# Nanobody Design Against a VapC Family Toxin

The target was a bacterial VapC family toxin from a type II toxin-antitoxin system.

Target sequence: MEYLVDTNLLFDYYRGNQSAKNYFDMLKEGKVKFSISVITESEIWYGIKDDAELLYWLALIDQVECINVDSKIARKAGDIFKKYGHYMGKTKKNDYRFMGDAFIAATAHVCDLKLLTANIKHFKQLESRDIIDCEAYSPDD

Starting nanobody (VHH), numbered sequentially along the chain: QVQLVESGGGLVQPGRSLRLSCAASGYIDGFGFVAWYRQAPGKQRELVASIIFGDILNYADSVKGRFTISRDNGKNTVYLQMNSLKPEDTAVYYCNVALYEYWGQGTQVTVSS

Predicted complex (target, then binder):
Amino acid sequence: MEYLVDTNLLFDYYRGNQSAKNYFDMLKEGKVKFSISVITESEIWYGIKDDAELLYWLALIDQVECINVDSKIARKAGDIFKKYGHYMGKTKKNDYRFMGDAFIAATAHVCDLKLLTANIKHFKQLESRDIIDCEAYSPDD
Amino acid sequence: QVQLVESGGGLVQPGRSLRLSCAASGYIDGFGFVAWYRQAPGKQRELVASIIFGDILNYADSVKGRFTISRDNGKNTVYLQMNSLKPEDTAVYYCNVALYEYWGQGTQVTVSS
């Protein structure tokens, strides 16, 4: 199984969340593969506060595939956000948080990856329309 | 809900060794970040050594080649082996799990000068 993982799974892993640990154990055993979008990488860098946190994220990024946004993904993200942005919480045209979700969904769609997220609500309508495939994990243990 | 208790500190002469232990009362096997920090009087707490993903080891430049971080998951314990101790290593040493979330109370290491 090849997953596109979100920021929350990565944070939950270092916090010792058991559901996140189970997925990372499968990664270490070679049973699954993880990818992240460069959009997710951007969100991580925005939140880094010190060198210890930087070391953790650099080590984590070495364990996963980072997927750039090419023109194919960018065009799909635009289409998704135009048609479905309101399901992702869009209330204003330039809300960056919700455009980021459109890029995540577009990456999952274009790369045929299963989105692994604790925040299934934002992606539920896309899954019901066969745009993406999603899997939820428990974020709080 | 992880509680951490450091031990093994003390007063030692320069050039000697100490082994610090951090006993955990909760499950630590699955944490993506396990570390030792230290804080000298009047200074900021600094990272000394870390284990990332259970097997990626990092050390501060000032301790490379002298200190070794390890863990024993069967004993739920993290260790810091400190060799060739210098007066500059004098500090309170803290065990940390999950970056900022779980800390021990600290153990004093004093290298006689």
């Amino acid at each position: 199984m090849e997953y596109l993982v979100d920021t929350n799974l990565l944070f939950d892993y270092y916090r010792g969340n058991q559901s996140a640990k189970n997925y990372f154990d499968m990664l270490k055993e070679g049973k699954v593969k993880f990818s992240i979008s460069v959009i997710t990488e951007s969100e991580i860098w925005y939140g880094i506060k010190d060198d210890a946190e930087l070391l953790y994220w650099l080590a984590l990024i070495d364990q996963v595939e980072c997927i750039n946004v090419d023109s194919k993904i960018a065009r799909k993200a635009g289409d998704i956000f135009k048609k479905y942005g309101h399901y992702m919480g869009k209330t204003k045209k330039n809300d960056y948080r919700f455009m980021g979700d459109a890029f995540i969904a577009a990456t999952a769609h274009v790369c045929d990856l299963k989105l692994l997220t604790a925040n299934i609500k934002h992606f539920k309508q896309l899954e019901s329309r066969d745009i993406i495939d999603c899997e939820a994990y428990s974020p709080d243990d | 809900q992880v509680q951490l208790v450091e031990s093994g500190g003390g007063l030692v002469q320069p050039g000697r060794s100490l082994r610090l232990s951090c006993a955990a009362s909760g499950y630590i096997d699955g944490f993506g970040f396990v570390a030792w920090y230290r804080q000298a009087p009047g200074k900021q707490r600094e990272l000394v050594a870390s284990i990332i993903f259970g097997d990626i080891l990092n050390y501060a430049d000032s301790v490379k080649g002298r200190f070794t971080i390890s863990r024993d998951n069967g004993k739920n314990t993290v260790y810091l082996q400190m060799n060739s101790l210098k007066p500059e290593d004098t500090a309170v040493y803290y065990c940390n799990v999950a970056l900022y979330e779980y800390w021990g109370q600290g153990t004093q290491v004093t290298v006689s000068s």

All structures and outcomes described here were computed, and no affinity was measured.

## Side chains across the three binding loops

The first variant, F53→W in the nanobody's CDR2, left predicted affinity essentially unchanged. The starting design had no reliably modelled binding pose, and enlarging this aromatic side chain did not produce one. The starting design remained the current lead.

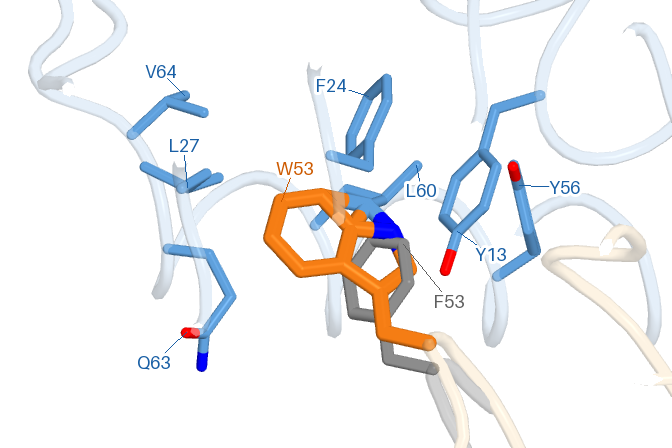
The F53→W edit near target Y13, Y56, L60 and Q63, with the old side chain in gray, the new one in orange and target residues in blue. Each close-up shows one of several predicted models, with close polar atoms joined by dashes; some don't hold up in repeat predictions, and the text doesn't count them.

G30→N in CDR1 likewise made no appreciable difference to predicted affinity. It put a small polar amide where there had been no side chain, but the nanobody's placement stayed too uncertain for contacts to be assigned. The edit was not kept.

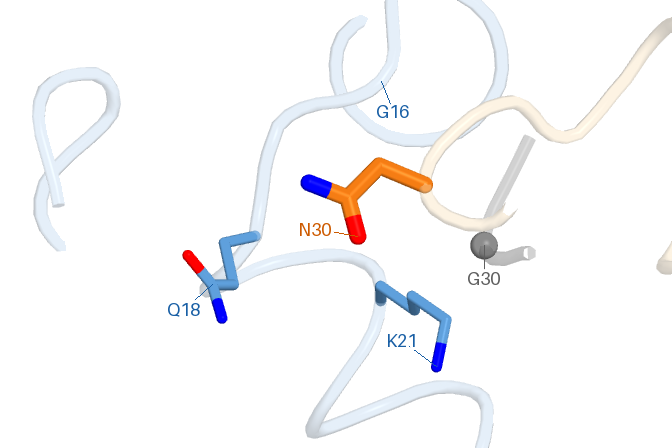
The G30→N edit with target G16, Q18 and K21.

Predicted affinity decreased with Y27→D/G32→R, which introduced opposite charges into CDR1. With no dependable pose before or after, contacts could not explain the decline, and neither edit could be singled out. Both were discarded.

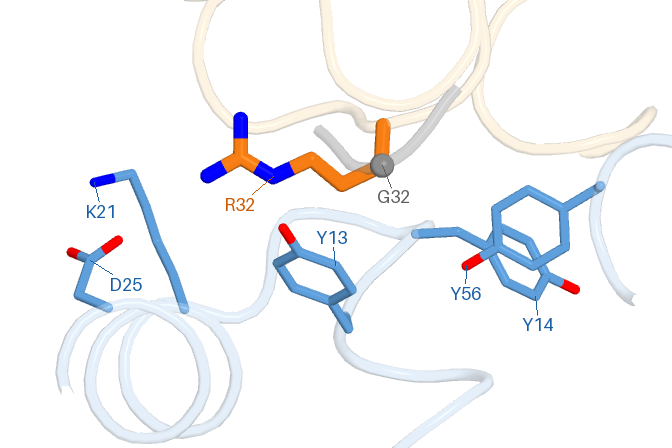
The G32→R edit with target Y13, Y14, K21, D25 and Y56.

In CDR3, A98→M also lowered predicted affinity. Methionine is much longer than alanine and may have been hard to accommodate, although the unresolved binding mode left this a conjecture. Alanine was retained.

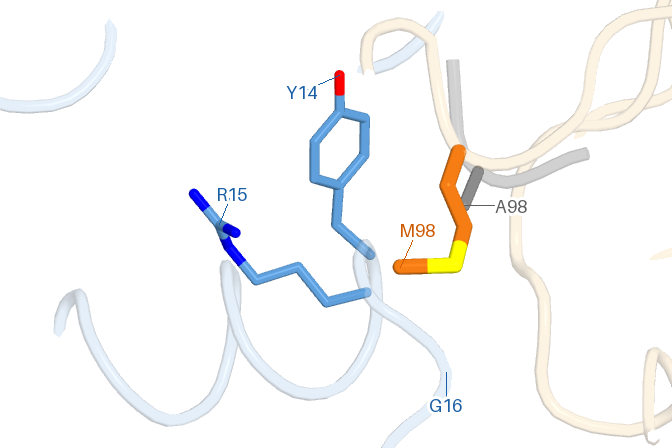
The A98→M edit with target Y14, R15 and G16.

The CDR1 edit G32→P produced a large increase in predicted affinity. A well-defined complex emerged, with the proline lying against target Y13, Y14 and Y56, all in helices. Glycine allows many backbone conformations, whereas proline restricts the backbone and offers a compact nonpolar ring that pairs well with aromatic faces. The edit plausibly both shaped the loop and fitted it to these tyrosines. This variant became the current lead.

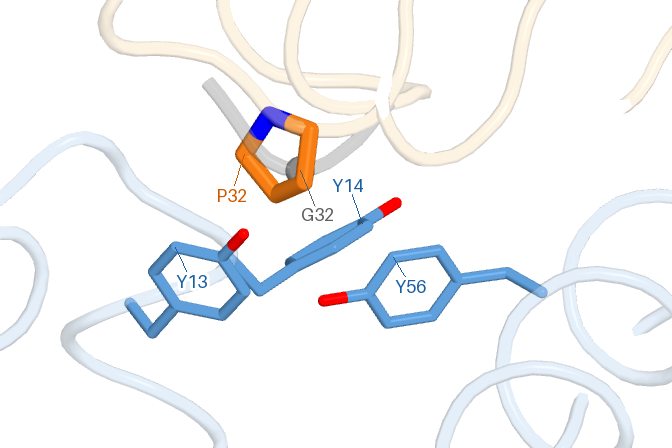
The G32→P edit with target Y13, Y14 and Y56.

## Contacts along the target's tyrosine-bearing helices

Predicted affinity increased again with F53→L/A98→G, in CDR2 and CDR3 respectively. The nanobody's F53 had rested on target Y13, Y56, A59, L60 and Q63, and leucine preserved all of these contacts except that with Y56. At position 98, alanine had grazed target Y14 and R15, while glycine only brushed Y14. Smaller residues may have let the loops settle more comfortably, but the gain could not be assigned to either edit alone. Both entered the current lead.

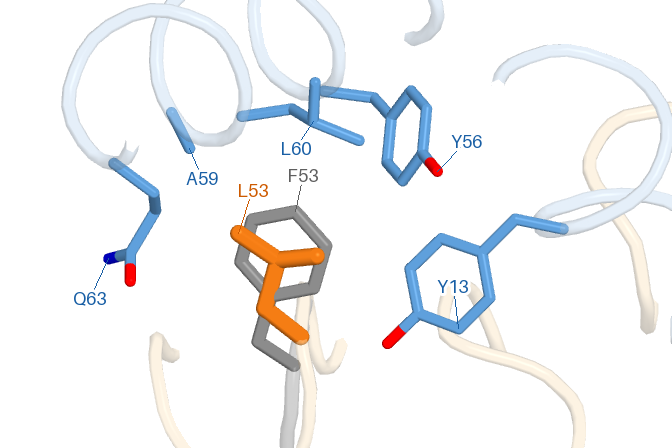
The F53→L edit with target Y13, Y56, A59, L60 and Q63.

P32→D/L99→Y, in CDR1 and CDR3, caused a large decrease in predicted affinity. In the current lead, P32 met the target's tyrosine cluster and L99 lay against target Y14, E53 and Y56, whereas the variant could no longer be placed reliably. A charge among the aromatic rings or extra bulk at position 99 could each have been disruptive. Their effects were not separable, and neither edit was kept.

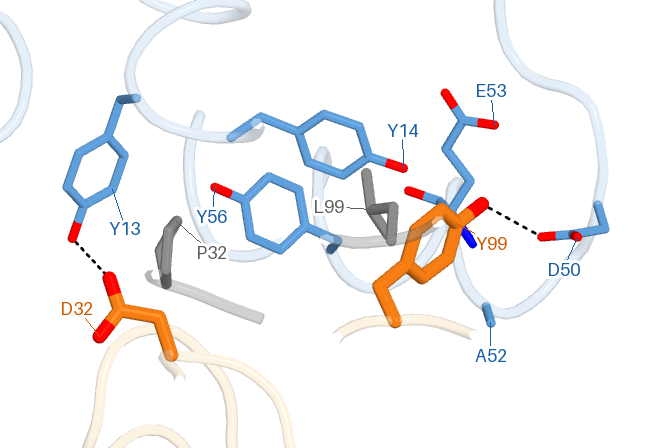
The P32→D/L99→Y edits with target Y13, Y14, E53 and Y56.

With L53→R in CDR2, predicted affinity fell sharply. Leucine had covered a largely nonpolar patch around target Y13, A59 and L60, and with arginine no convincing pose remained. Burying a long, charged side chain there would probably cost hydration that the patch could not replace. Leucine stayed.

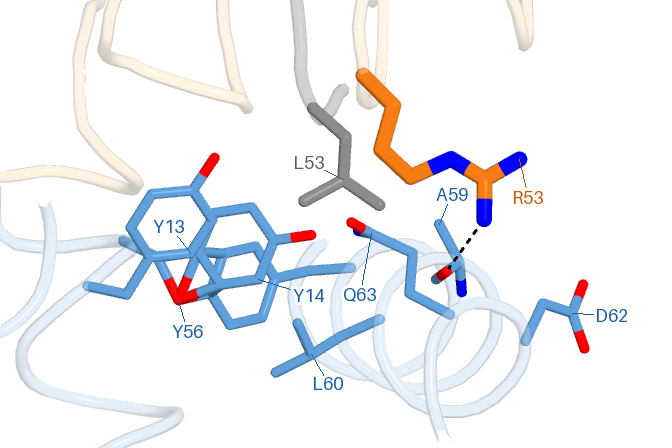
The L53→R edit with target Y13, Y56, A59, L60 and Q63.

Predicted affinity held about level after F33→Y in CDR1. Both rings leaned on target Y56, while the nanobody's L53 exchanged its contact with target Q63 for one with Y56. The shared aromatic ring seemed to do the work at position 33, with no evident benefit from the hydroxyl. The current lead kept phenylalanine.

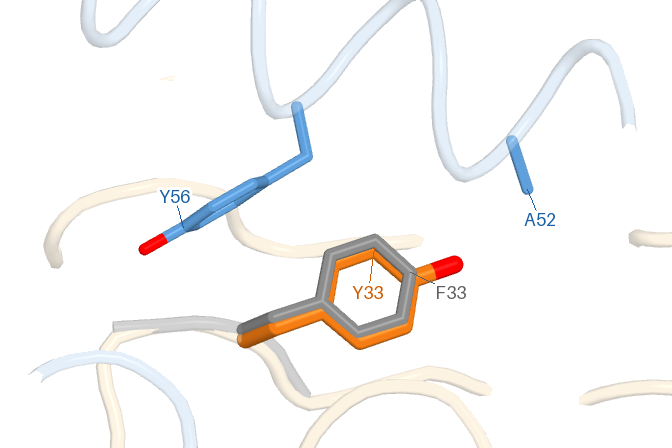
The F33→Y edit with target A52 and Y56.

## CDR3 and the surface around target E53

Y100→S increased predicted affinity. The nanobody's tyrosine had packed against target D50 and formed a hydrogen bond with it, whereas serine made only glancing contact with target E53. Elsewhere, D29 in CDR1 gained a salt bridge to target K21. The local contacts did not explain the improvement, though removing a bulky ring may have allowed a better overall seating. A hydrogen bond to an exposed carboxylate competes with water and need not be worth much. S100 was carried into the current lead.

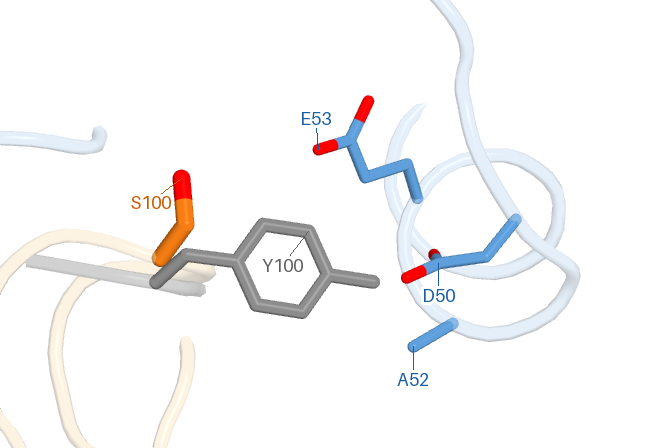
The Y100→S edit with target D50, A52 and E53.

At the adjacent position, L99→V decreased predicted affinity. Leucine had reached target Y14, E53 and Y56, and the shorter valine kept Y14 and E53 but touched A52 in place of Y56. The nanobody's L53 picked up a contact with Y56, while its E101 lost a salt bridge to target R15. Shortening the side chain thus appeared to disturb the loop beyond the edited site, and the variant was set aside.

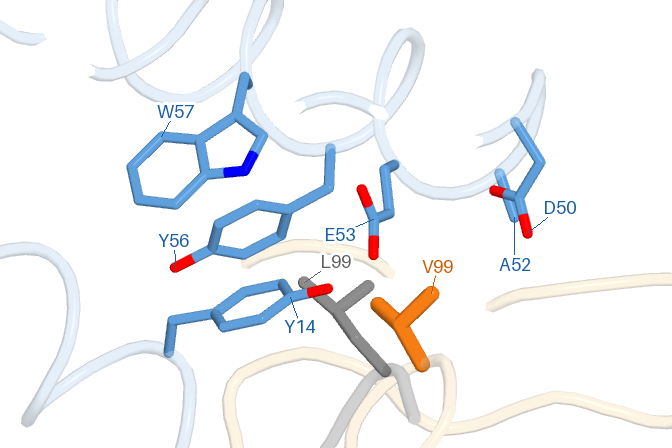
The L99→V edit with target Y14, A52, E53 and Y56.

L99→I brought a decrease in predicted affinity as well. Isoleucine retained leucine's partners and added target A52, and the nanobody's L53 again reached target Y56. However, the nanobody's E101 lost both its packing and its salt bridge with target R15. Isoleucine is the same size as leucine but, like valine, branches next to the backbone. That shared shape may have shifted CDR3 enough to break the ion pair, so L99 remained.

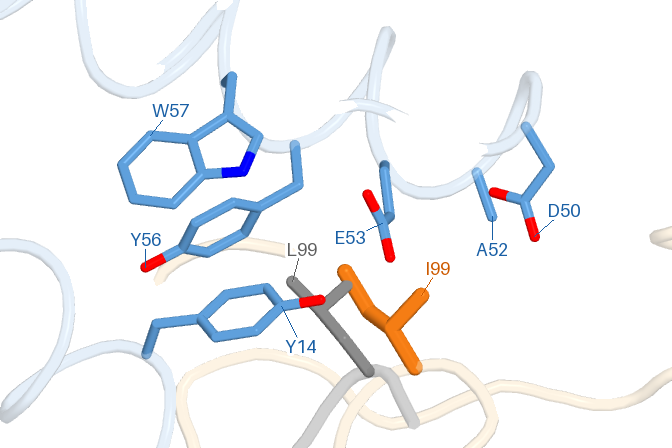
The L99→I edit with target Y14, A52, E53 and Y56.

Predicted affinity also declined with G98→L. Where glycine had scarcely met target Y14, leucine pressed against Y14, A52, E53 and Y56. The nanobody's L99 gave up target E53 and Y56 and moved onto R15, its E101 stopped packing against R15, and its L53 gained Y56. The new leucine apparently displaced its neighbour from a site that was already well filled. Together with the earlier methionine result, this suggested that position 98 should be small, and glycine was kept.

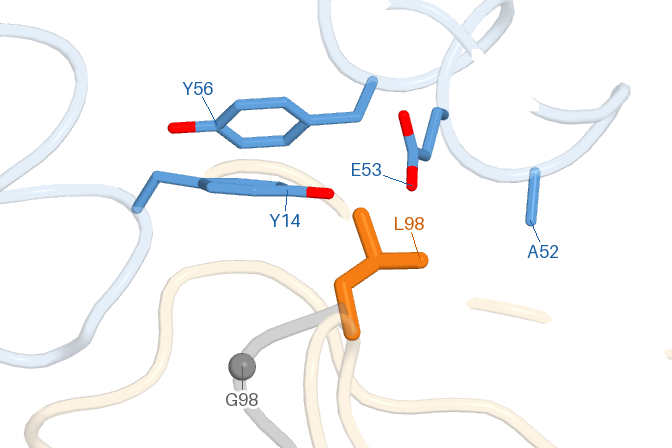
The G98→L edit with target Y14, A52, E53 and Y56.

## CDR1 and CDR2 around target Y13 and Y56

I52→F in CDR2 led to a steep decrease in predicted affinity. Isoleucine had sat against target L55 and Y56, but the phenylalanine variant lacked a trustworthy pose. Both residues are hydrophobic, so the likely difficulty was fitting a larger, rigid ring against the helix. The edit was dropped.

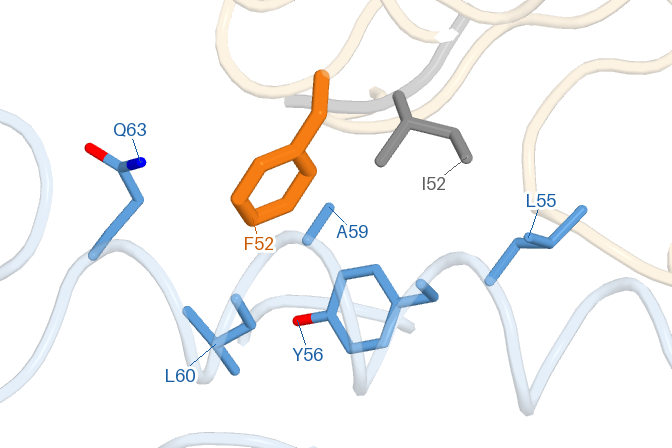
The I52→F edit with target L55, Y56 and A59.

G30→I in CDR1 raised predicted affinity. Glycine had only skimmed target Y13, G16 and K21, whereas isoleucine packed properly against G16 and K21. Target G16 lies in a loop and leaves its backbone accessible, and the stem of a lysine is nonpolar, so both can support an aliphatic side chain. The earlier asparagine had been tried before any pose was established and was therefore not a direct comparison. The I30 variant became the current lead.

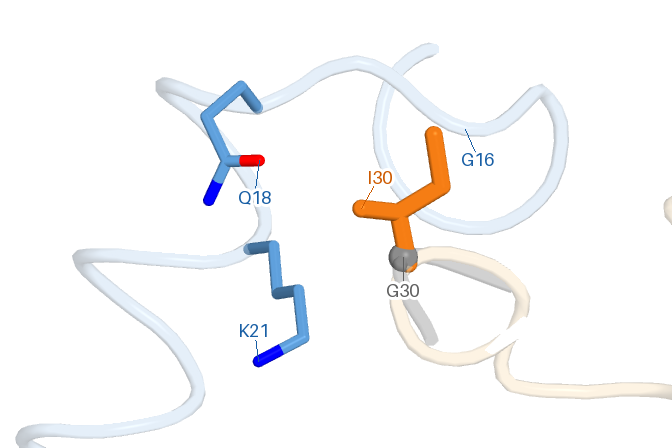
The G30→I edit with target G16, Q18 and K21.

P32→S in CDR1 decreased predicted affinity. Serine formed hydrogen bonds to the backbone of target Y13 and to target Y56 and still packed on both, but it lost proline's contact with target Y14. The nanobody's L53 also gained a contact with Y56. The new polar interactions apparently did not compensate for the loss of proline's ring and backbone restraint, and proline was retained.

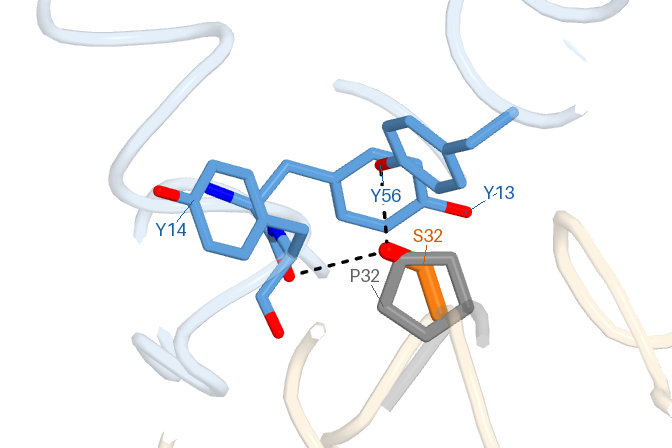
The P32→S edit with target Y13, Y14 and Y56.

A decrease in predicted affinity followed L53→V in CDR2. Leucine in the current lead spanned target Y13, A59 and L60. Valine kept A59 and L60 but traded Y13 for Y56, while the nanobody's F33 gained a contact with target A52. Valine was probably too short to bridge the patch to Y13, and it was not adopted.

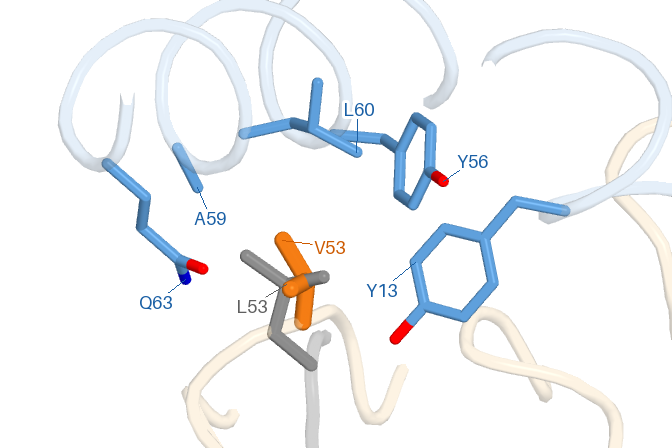
The L53→V edit with target Y13, Y56, A59 and L60.

Predicted affinity dropped markedly with P32→L in CDR1. Proline's fit against target Y13, Y14 and Y56 gave way to an ill-defined binding mode, so hydrophobicity alone did not suffice. Since glycine, serine and leucine all fared worse, proline's compact shape and constrained backbone offered the most consistent explanation. The current lead was unchanged.

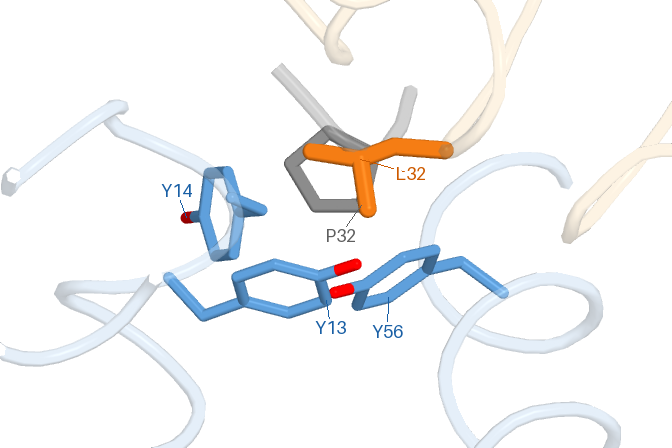
The P32→L edit with target Y13, Y14 and Y56.

## The resulting interface

The best design overall carried G30→I/G32→P/F53→L/A98→G/Y100→S. Its predicted affinity was far higher than that of the starting design, and its interface was modelled with confidence.

Final nanobody sequence: QVQLVESGGGLVQPGRSLRLSCAASGYIDIFPFVAWYRQAPGKQRELVASIILGDILNYADSVKGRFTISRDNGKNTVYLQMNSLKPEDTAVYYCNVGLSEYWGQGTQVTVSS

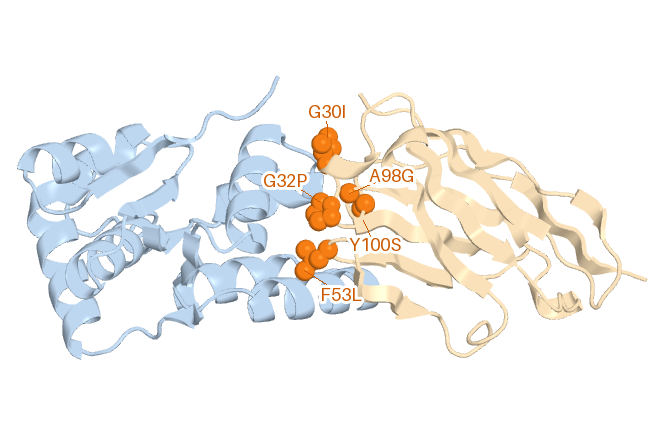
The final complex, with the target in pale blue, the nanobody in pale orange and the side chains that differ from the start as orange spheres.

The predictions favored a mostly nonpolar binding surface centred on target Y13, Y14 and Y56. Proline at nanobody position 32 was the key residue against this cluster. It was supported by an aromatic ring at 33 against target Y56, isoleucine at 52 against target L55 and Y56, and leucine at 53 across target Y13, A59 and L60.

In CDR3, the models preferred leucine at 99 against target Y14, E53 and Y56, flanked by small residues at 98 and 100, with E101 left free to form its salt bridge to target R15. At the margin, they favored an aliphatic side chain at 30 against target G16 and K21. The nanobody's F31 on target R15 and G16 and its framework L47 on target A52 completed the interface, although neither was varied.

The predictions argued against replacing P32, placing a charge or a shorter side chain at 53, adding bulk at 52 or 98, and branching next to the backbone at 99. Extra contacts or hydrogen bonds did not improve predicted affinity when they came at the expense of the existing fit.